The target was a TIGR01244 family phosphatase from Hyphomicrobiales.

Target sequence: MDLKPLDDRVSVSGQVAPGEIGEIARRGFTTLICNRPDGEAPGQPRFEEIAEQAREAGMEAVFLPVTGATLGPAAARQFADAIGRSDGPVLAYCRTGTRSTALWTLSRLMEGDPKDRLRESTARAGYDMSGLLDNA

Starting nanobody sequence: ELQLVESGGGLVQAGGSLTVSCAASGDTISNYDMGWSRQAPGKERELVAEINPFGVIEYADTVKGRFTISRDNAKNTLYLQMNSLKPEDTAMYYCAAIPHGSPSGAYTHWGQGTQVTVSG

Folding the sequences together gives this model.
């Protein structure tokens, strides 16, 4: 399990397995956001299975799926709203963490965060957001 | 109607680099999600890289760190820079596009492809 912090509240990862949920909760996460649509790959855990495990471990589970075609300002606002409603640290995931990181980056850009800091934070986490940041 | 034409394919030695291009006509690419897919003989088509109108990029695990997708809206062109090429990168490379926000998310516009061959 490889969780990548983006800031003090938000971390991202690739696909979460149902068996990893207990450890995620023990690390102090209170909200799990799934940015991956169901059915992207064979053997992919359904969101409902992940959500059931999250709730049993005392976390809130939020389904906010995006593809490249739906990832934009509206999805970023919903992502930010979900983070704002969380009582504590948030883990967001998709297939690789890239879409979740892009949602975070776009939401922070819309709030006026400096591009240089977003570039540093995402690069430190192992994600290249240059396409998004240079296009903004 | 958006039309896509790939170019820049060729023969390259393992460890080498190559850039393929996708020239678009009939519409501007600025509001399209775009990507590169590849298909090797006897294999299924594999999505390699995608970029949306807001500059959000996603790569297949097999190419991450080696390939770079970019778009130039002024030239109406999509690029794929391929570094550290391996024989398993040998494939027909296709440019693809869909208007952003489409409900299906499946690409609707495809080029005819450009062949990349990596010799070991």
């Amino acid at each position: 399990m490889d969780l990548k912090p983006l800031d003090d509240r938000v971390s991202v990862s690739g696909q979460v397995a149902p068996g990893e949920i207990g450890e995620i909760a023990r690390r102090g996460f209170t909200t799990l956001i799934c940015n991956r649509p169901d059915g992207e790959a064979p053997g992919q855990p359904r969101f409902e299975e992940i959500a059931e495990q999250a709730r049993e471990a005392g976390m809130e589970a939020v389904f906010l799926p995006v593809t490249g075609a739906t990832l934009g300002p509206a999805a970023a606002r919903q992502f930010a709203d979900a983070i704002g409603r969380s009582d504590g640290p948030v883990l967001a995931y998709c297939r690789t963490g890239t879409r979740s990181t892009a949602l975070w980056t776009l939401s922070r850009l819309m709030e006026g965060d400096p591009k240089d800091r977003l570039r540093e934070s995402t690069a430190r986490a192992g994600y290249d957001m240059s396409g998004l940041l240079d296009n903004a | 109607e958006l039309q896509l034409v790939e170019s820049g394919g060729g023969l390259v030695q393992a460890g080498g680099s190559l850039t393929v291009s996708c020239a678009a006509s009939g519409d501007t690419i600025s509001n399209y999600d775009m990507g590169w897919s590849r298909q090797a003989p006897g294999k299924e088509r594999e999505l390699v890289a995608e970029i949306n109108p807001f500059g959000v990029i996603e790569y297949a695990d097999t190419v991450k760190g080696r390939f770079t997708i970019s778009r130039d809206n002024a030239k109406n062109t999509l690029y794929l820079q391929m570094n550290s090429l391996k024989p398993e990168d040998t494939a027909m490379y296709y440019c693809a596009a869909i208007p952003h926000g489409s409900p299906s998310g499946a690409y609707t516009h495809w080029g005819q492809g450009t062949q990349v061959t990596v010799s070991g």

All structures and binding outcomes here were computed predictions, and none was measured experimentally.

## Design 1: D33I and E58H

In the binder, D33 of CDR1 rested against target A69, while E58 of CDR2 formed salt bridges with target R95 and R99. Together, D33I and E58H greatly reduced predicted binding. No reliable pose emerged. Losing the negative charge beside two arginines was a plausible cause, although neither mutation was tested alone.

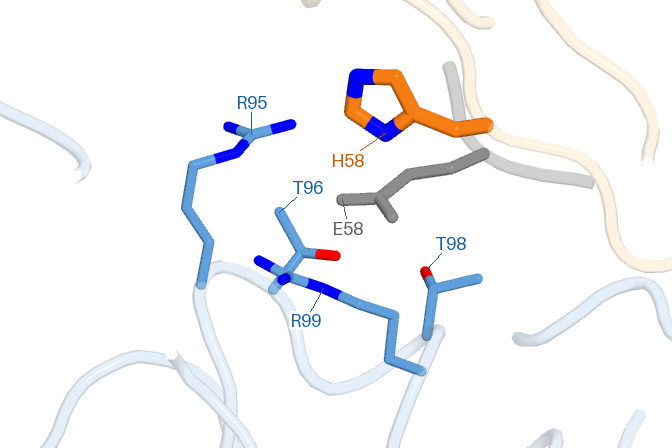
E58H is shown near target R95 and R99, with the old side chain gray, the new one orange and target residues blue. Throughout, dashed lines are the polar contacts of just the one model drawn; a bond that most other predictions lack is treated as absent in the text.

## Design 2: F54H

F54H replaced a CDR2 phenyl ring that lay against target G72 and P73. Predicted binding was reduced, and the binder could not be placed with confidence. The smaller, more polar histidine probably suited this nonpolar patch less well.

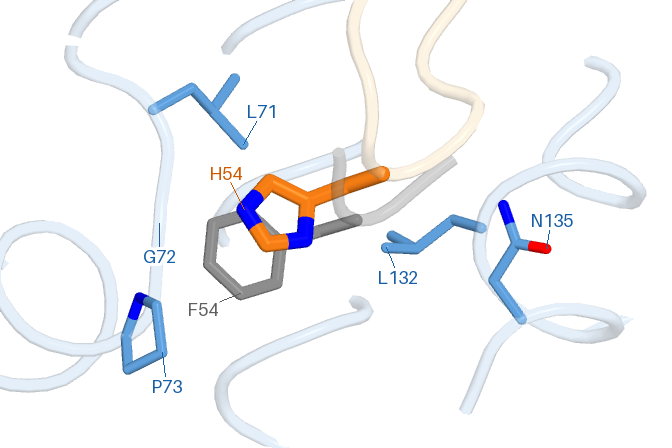
F54H is shown with target G72, P73 and L132.

## Design 3: N52D and H100R

Binder N52 in CDR2 hydrogen-bonded to the target backbone at G68 and L71; H100 in CDR3 did so at A69 and also touched T70. With N52D and H100R, predicted binding fell sharply. The new contacts were uncertain, but either charge may have been costly to bury against this uncharged loop.

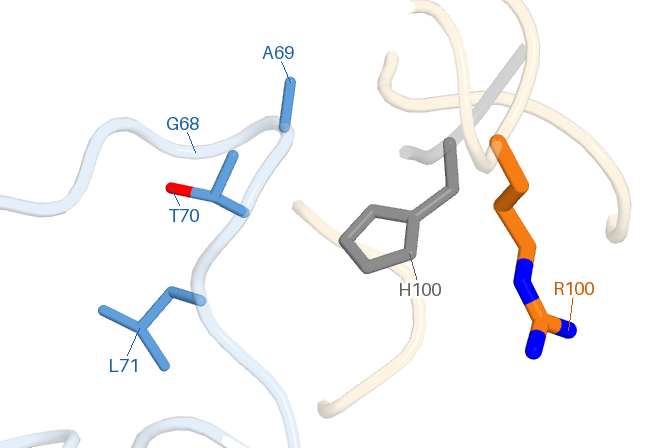
H100R is overlaid on the earlier pose beside target G68 to L71.

## Design 4: G105W

G105W put tryptophan in place of a CDR3 glycine that only grazed target A69. The mutation reduced predicted binding and left no dependable pose. The bulky ring may have crowded the interface edge or altered the shape of CDR3.

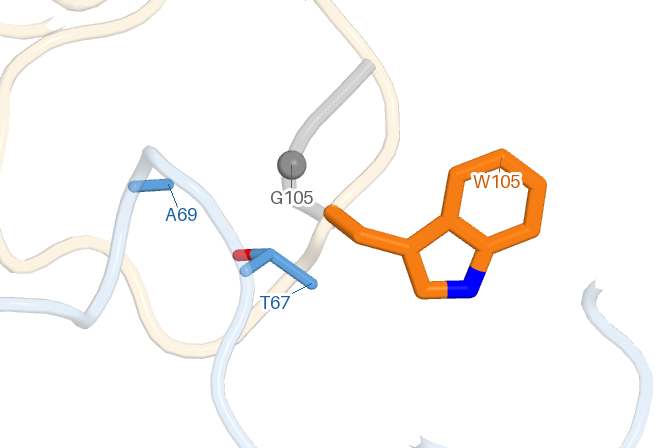
G105W is shown with target T67 and A69.

## Design 5: E58R and S102T

E58R reversed the charge facing target R95 and R99, and S102T changed a CDR3 serine that brushed target A69. A large reduction in predicted binding followed, with no trustworthy pose. Repulsion between arginines was a likely reason, though S102T could have contributed.

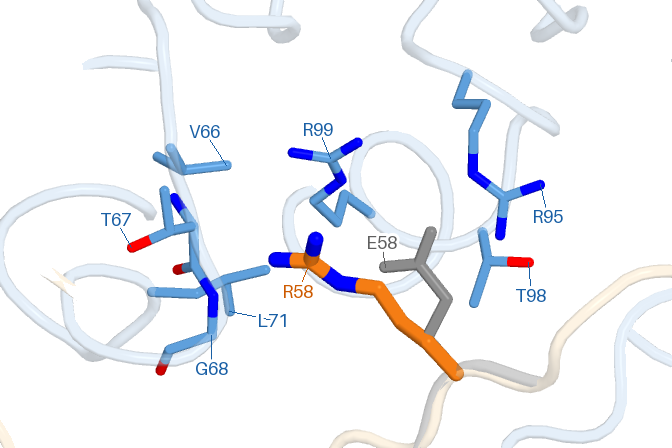
E58R is overlaid on the earlier pose near target R95, T98 and R99.

## Design 6: F54Y and G55K

Binder F54 contacted target G72 and P73, and its CDR2 neighbor G55 shared a backbone hydrogen bond with target L132. F54Y with G55K greatly improved predicted binding, making this the best design so far.

Y54 lay against target G72 and L132 and took over the backbone bond to L132, while K55 reached target G131 and N135. Hydrogen bonds from binder N52 to target L71 and from binder P53 to target N135 disappeared. Fuller packing against the target helix carrying L132 may have outweighed those losses, but the credit belonged to the pair.

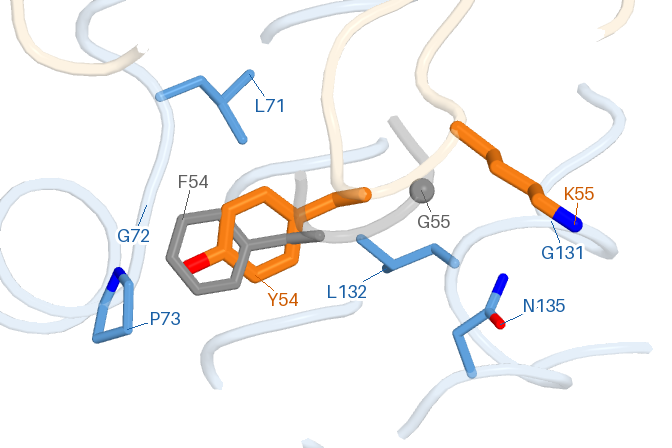
F54Y and G55K are shown with target G72, G131, L132 and N135.

## Design 7: K55N

K55N shortened the new lysine, which had leaned on target G131 and N135. Predicted binding improved, and Y54 and N55 were carried forward. N55 touched target G131 and hydrogen-bonded to its backbone, and binder N52 regained its bond to target L71. A compact amide seemed to fit this exposed backbone better than a long, flexible lysine.

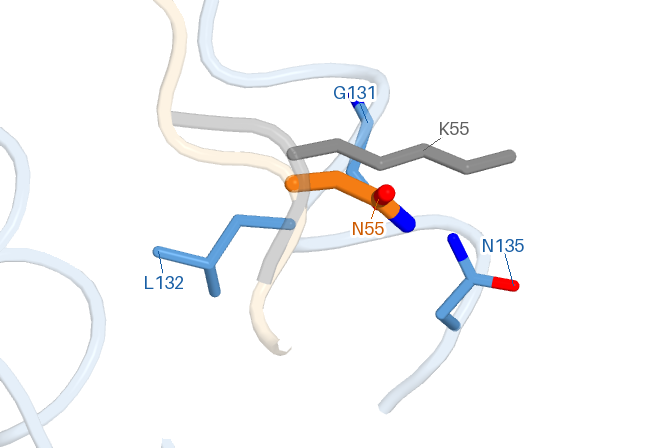
K55N is shown with target G131, L132 and N135.

## Design 8: Y54E and E58Q

In the best design so far, Y54 covered target G72 and P73, while E58 lay against target T98 and paired with R99. Y54E and E58Q strongly reduced predicted binding. No convincing complex was modelled. Loss of the ring, the salt bridge or both could have been responsible.

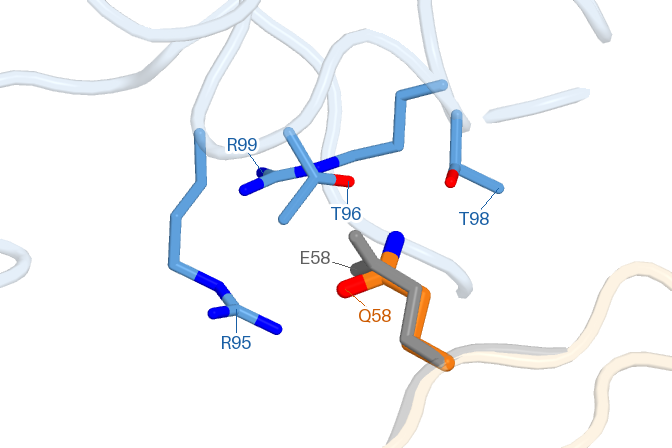
E58Q is overlaid on the earlier pose near target R95, T98 and R99.

## Design 9: V56M

V56M lengthened a CDR2 side chain nestled against target L71 and A102. Predicted binding dropped steeply, and the pose became uncertain. Since both residues are hydrophobic, the result suggested a snug space that accepted short, branched valine but not methionine.

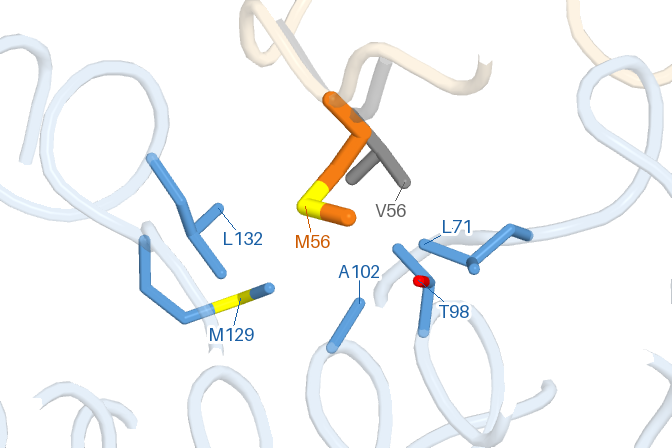
V56M is shown among target L71, A102, M129 and L132.

## Design 10: Y54E and I57M

Y54E removed the ring from target G72 and P73, while I57M changed a CDR2 residue in marginal contact with target T98. The pair greatly reduced predicted binding and gave no reliable pose. Both designs containing Y54E had fared poorly, hinting that a carboxylate was ill suited to this patch, though neither isolated it.

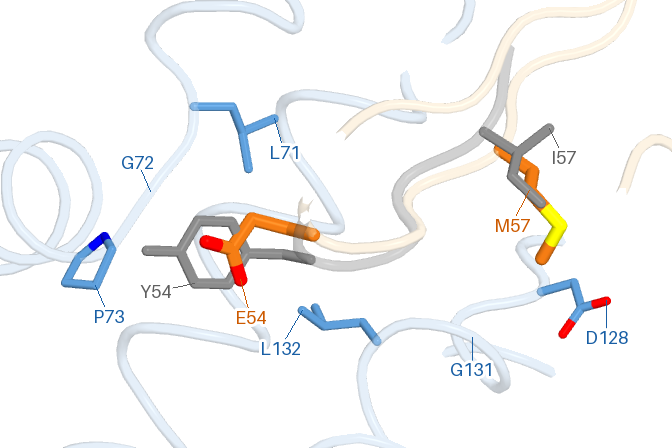
Y54E and I57M are shown with target G72, P73, G131 and L132.

## Design 11: Y54N and H100L

Binder Y54 sat against target G72 and P73, and H100 now hydrogen-bonded to the target backbone at G68, A69 and L71. After Y54N and H100L, predicted binding was much reduced.

The pose shifted. N54 bonded to the backbone of target L71, while L100 merely touched target A69. Binder D33 and E58 gained contacts, but N52 and V56 lost theirs with target L71, and N55 lost its bond to target G131. Leucine's inability to form side-chain hydrogen bonds and asparagine's small nonpolar surface may both have mattered.

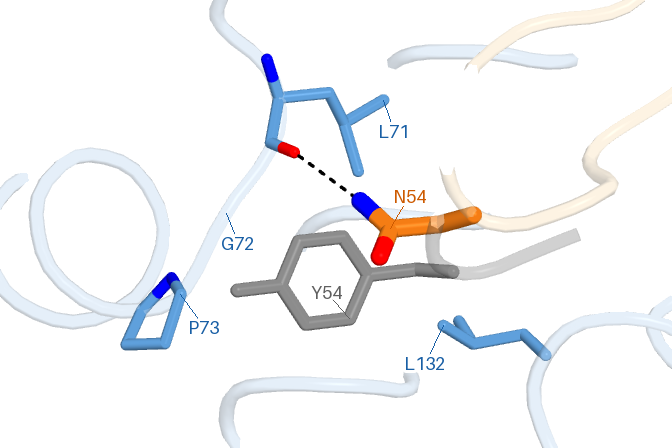
Y54N is shown with target L71, G72 and P73.

## Design 12: N52L and H100W

N52L and H100W replaced two side chains that each hydrogen-bonded to the target backbone at G68 and L71. The result was reduced predicted binding. L52 met target R99 instead, and W100 found no stable partner. Contacts appeared elsewhere, including binder E44 with target P42, but binder D33 left target A69 and Y54 left target P73. The lost hydrogen bonds had probably helped align the binder with the loop.

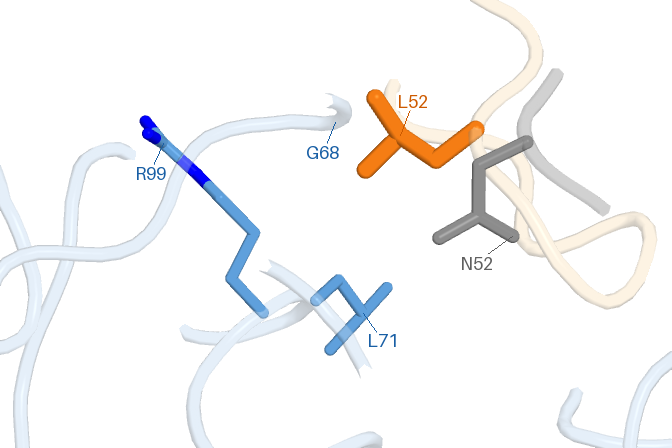
N52L is shown with target G68, L71 and R99.

## Design 13: Y54S and E58H

Y54S shrank the side chain covering target G72 and P73, and E58H removed the acid paired with target R99. Predicted binding was sharply reduced, with no credible pose to inspect. Every replacement of E58 had accompanied a large loss, which suggested that its charge mattered, although a second mutation was always present.

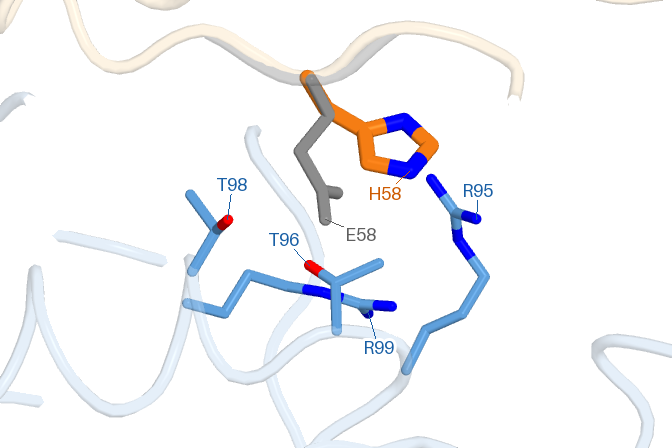
E58H is overlaid on the earlier pose beside target R95, T98 and R99.

## Design 14: D33K and Y54L

Binder D33 touched target A69 and bonded to its backbone, while Y54 rested on target G72 and P73. D33K with Y54L left predicted binding essentially unchanged, and neither was kept.

K33 lay along target G68 and A69. L54 contacted target L71, which lost its contacts with binder N52 and V56. Position 54 may have needed nonpolar bulk more than aromaticity, although the two mutations could have offset each other.

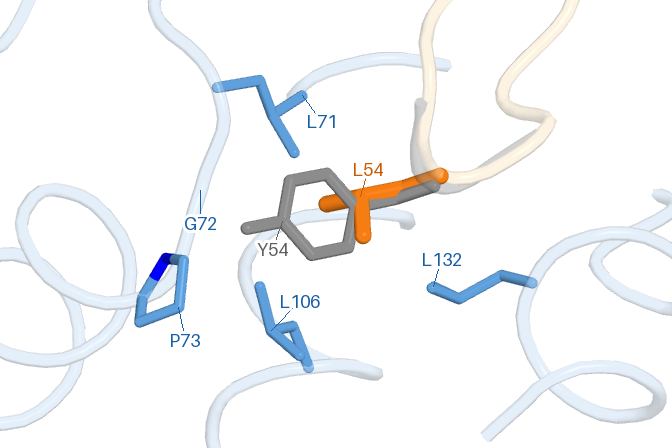
Y54L is shown with target L71, G72, P73 and L106.

## Design 15: H100Y and G105D

H100Y changed the histidine bonded to the target backbone at G68, A69 and L71, and G105D changed the glycine skimming target A69. Predicted binding improved greatly, and both mutations were carried forward.

Y100 stretched along target A69, T70 and L71 and hydrogen-bonded to the backbone of L71 and G72. D105 only brushed target T67, and binder N55 lost its bond to target G131. Tyrosine's broad ring and polar tip offered a likely explanation, but a contribution from D105 could not be excluded.

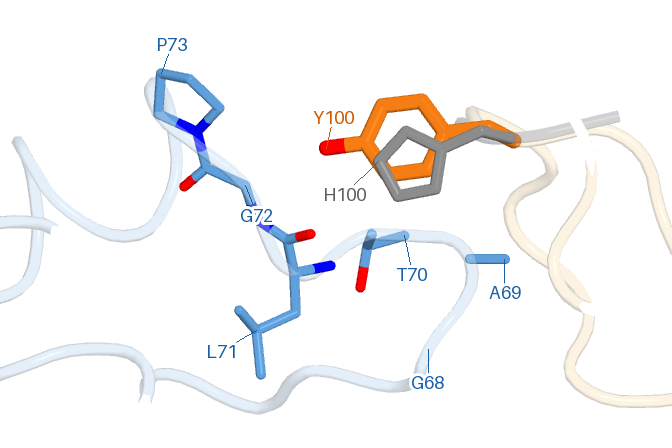
H100Y is shown along target G68 to P73.

## Design 16: N52D

N52D, now made alone, altered the amide bonded to the target backbone at G68 and L71. Relative to the best design so far, predicted binding was greatly reduced. No pose could be assigned confidently. Aspartate resembles asparagine in shape, but its charged side chain cannot donate a hydrogen bond, probably making it a poor partner for backbone carbonyls.

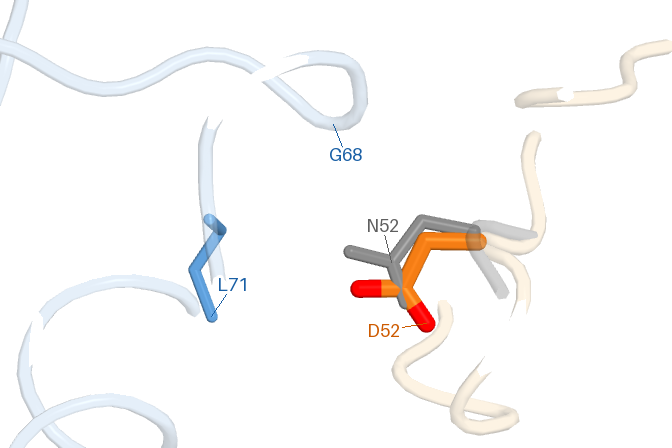
N52D is overlaid on the earlier pose beside target G68 and L71.

## What the predictions favored

Design 15 was the best overall, carrying F54Y, G55N, H100Y and G105D. Its interface was modelled with confidence, and its predicted binding was greatly improved over the start.

Final sequence: ELQLVESGGGLVQAGGSLTVSCAASGDTISNYDMGWSRQAPGKERELVAEINPYNVIEYADTVKGRFTISRDNAKNTLYLQMNSLKPEDTAMYYCAAIPYGSPSDAYTHWGQGTQVTVSG

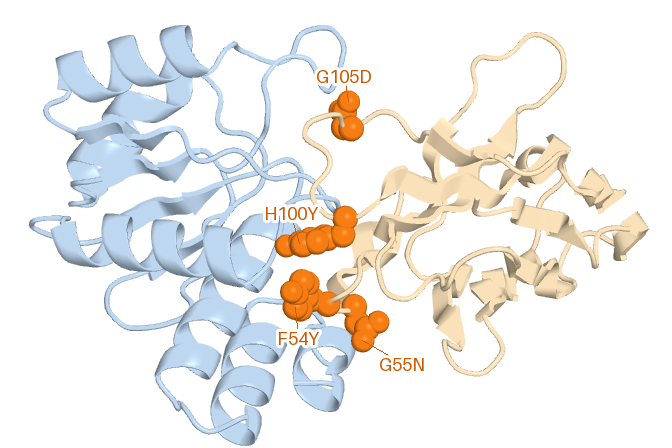
The final complex is shown with the target pale blue, the binder pale orange and side chains that differ from the start as orange spheres.

The predictions favored a binder that held the target's G68 to G72 loop through its backbone, using an amide at binder position 52, tyrosine at 100 and the main chain of G101. In CDR2, they also favored a sizeable, mostly nonpolar residue at 54, a compact amide at 55 beside target G131, and valine at 56 against target L71 and A102. Acidic E58 complemented target R95 and R99, alongside framework D61, which paired with R95 but was never varied.

The clearest things to avoid in the binder, each tested alone, were aspartate at 52, methionine at 56, histidine at 54 and tryptophan at 105. Paired mutations argued more tentatively against removing the acid at 58, placing small polar or acidic residues at 54, and using arginine, leucine or tryptophan at 100.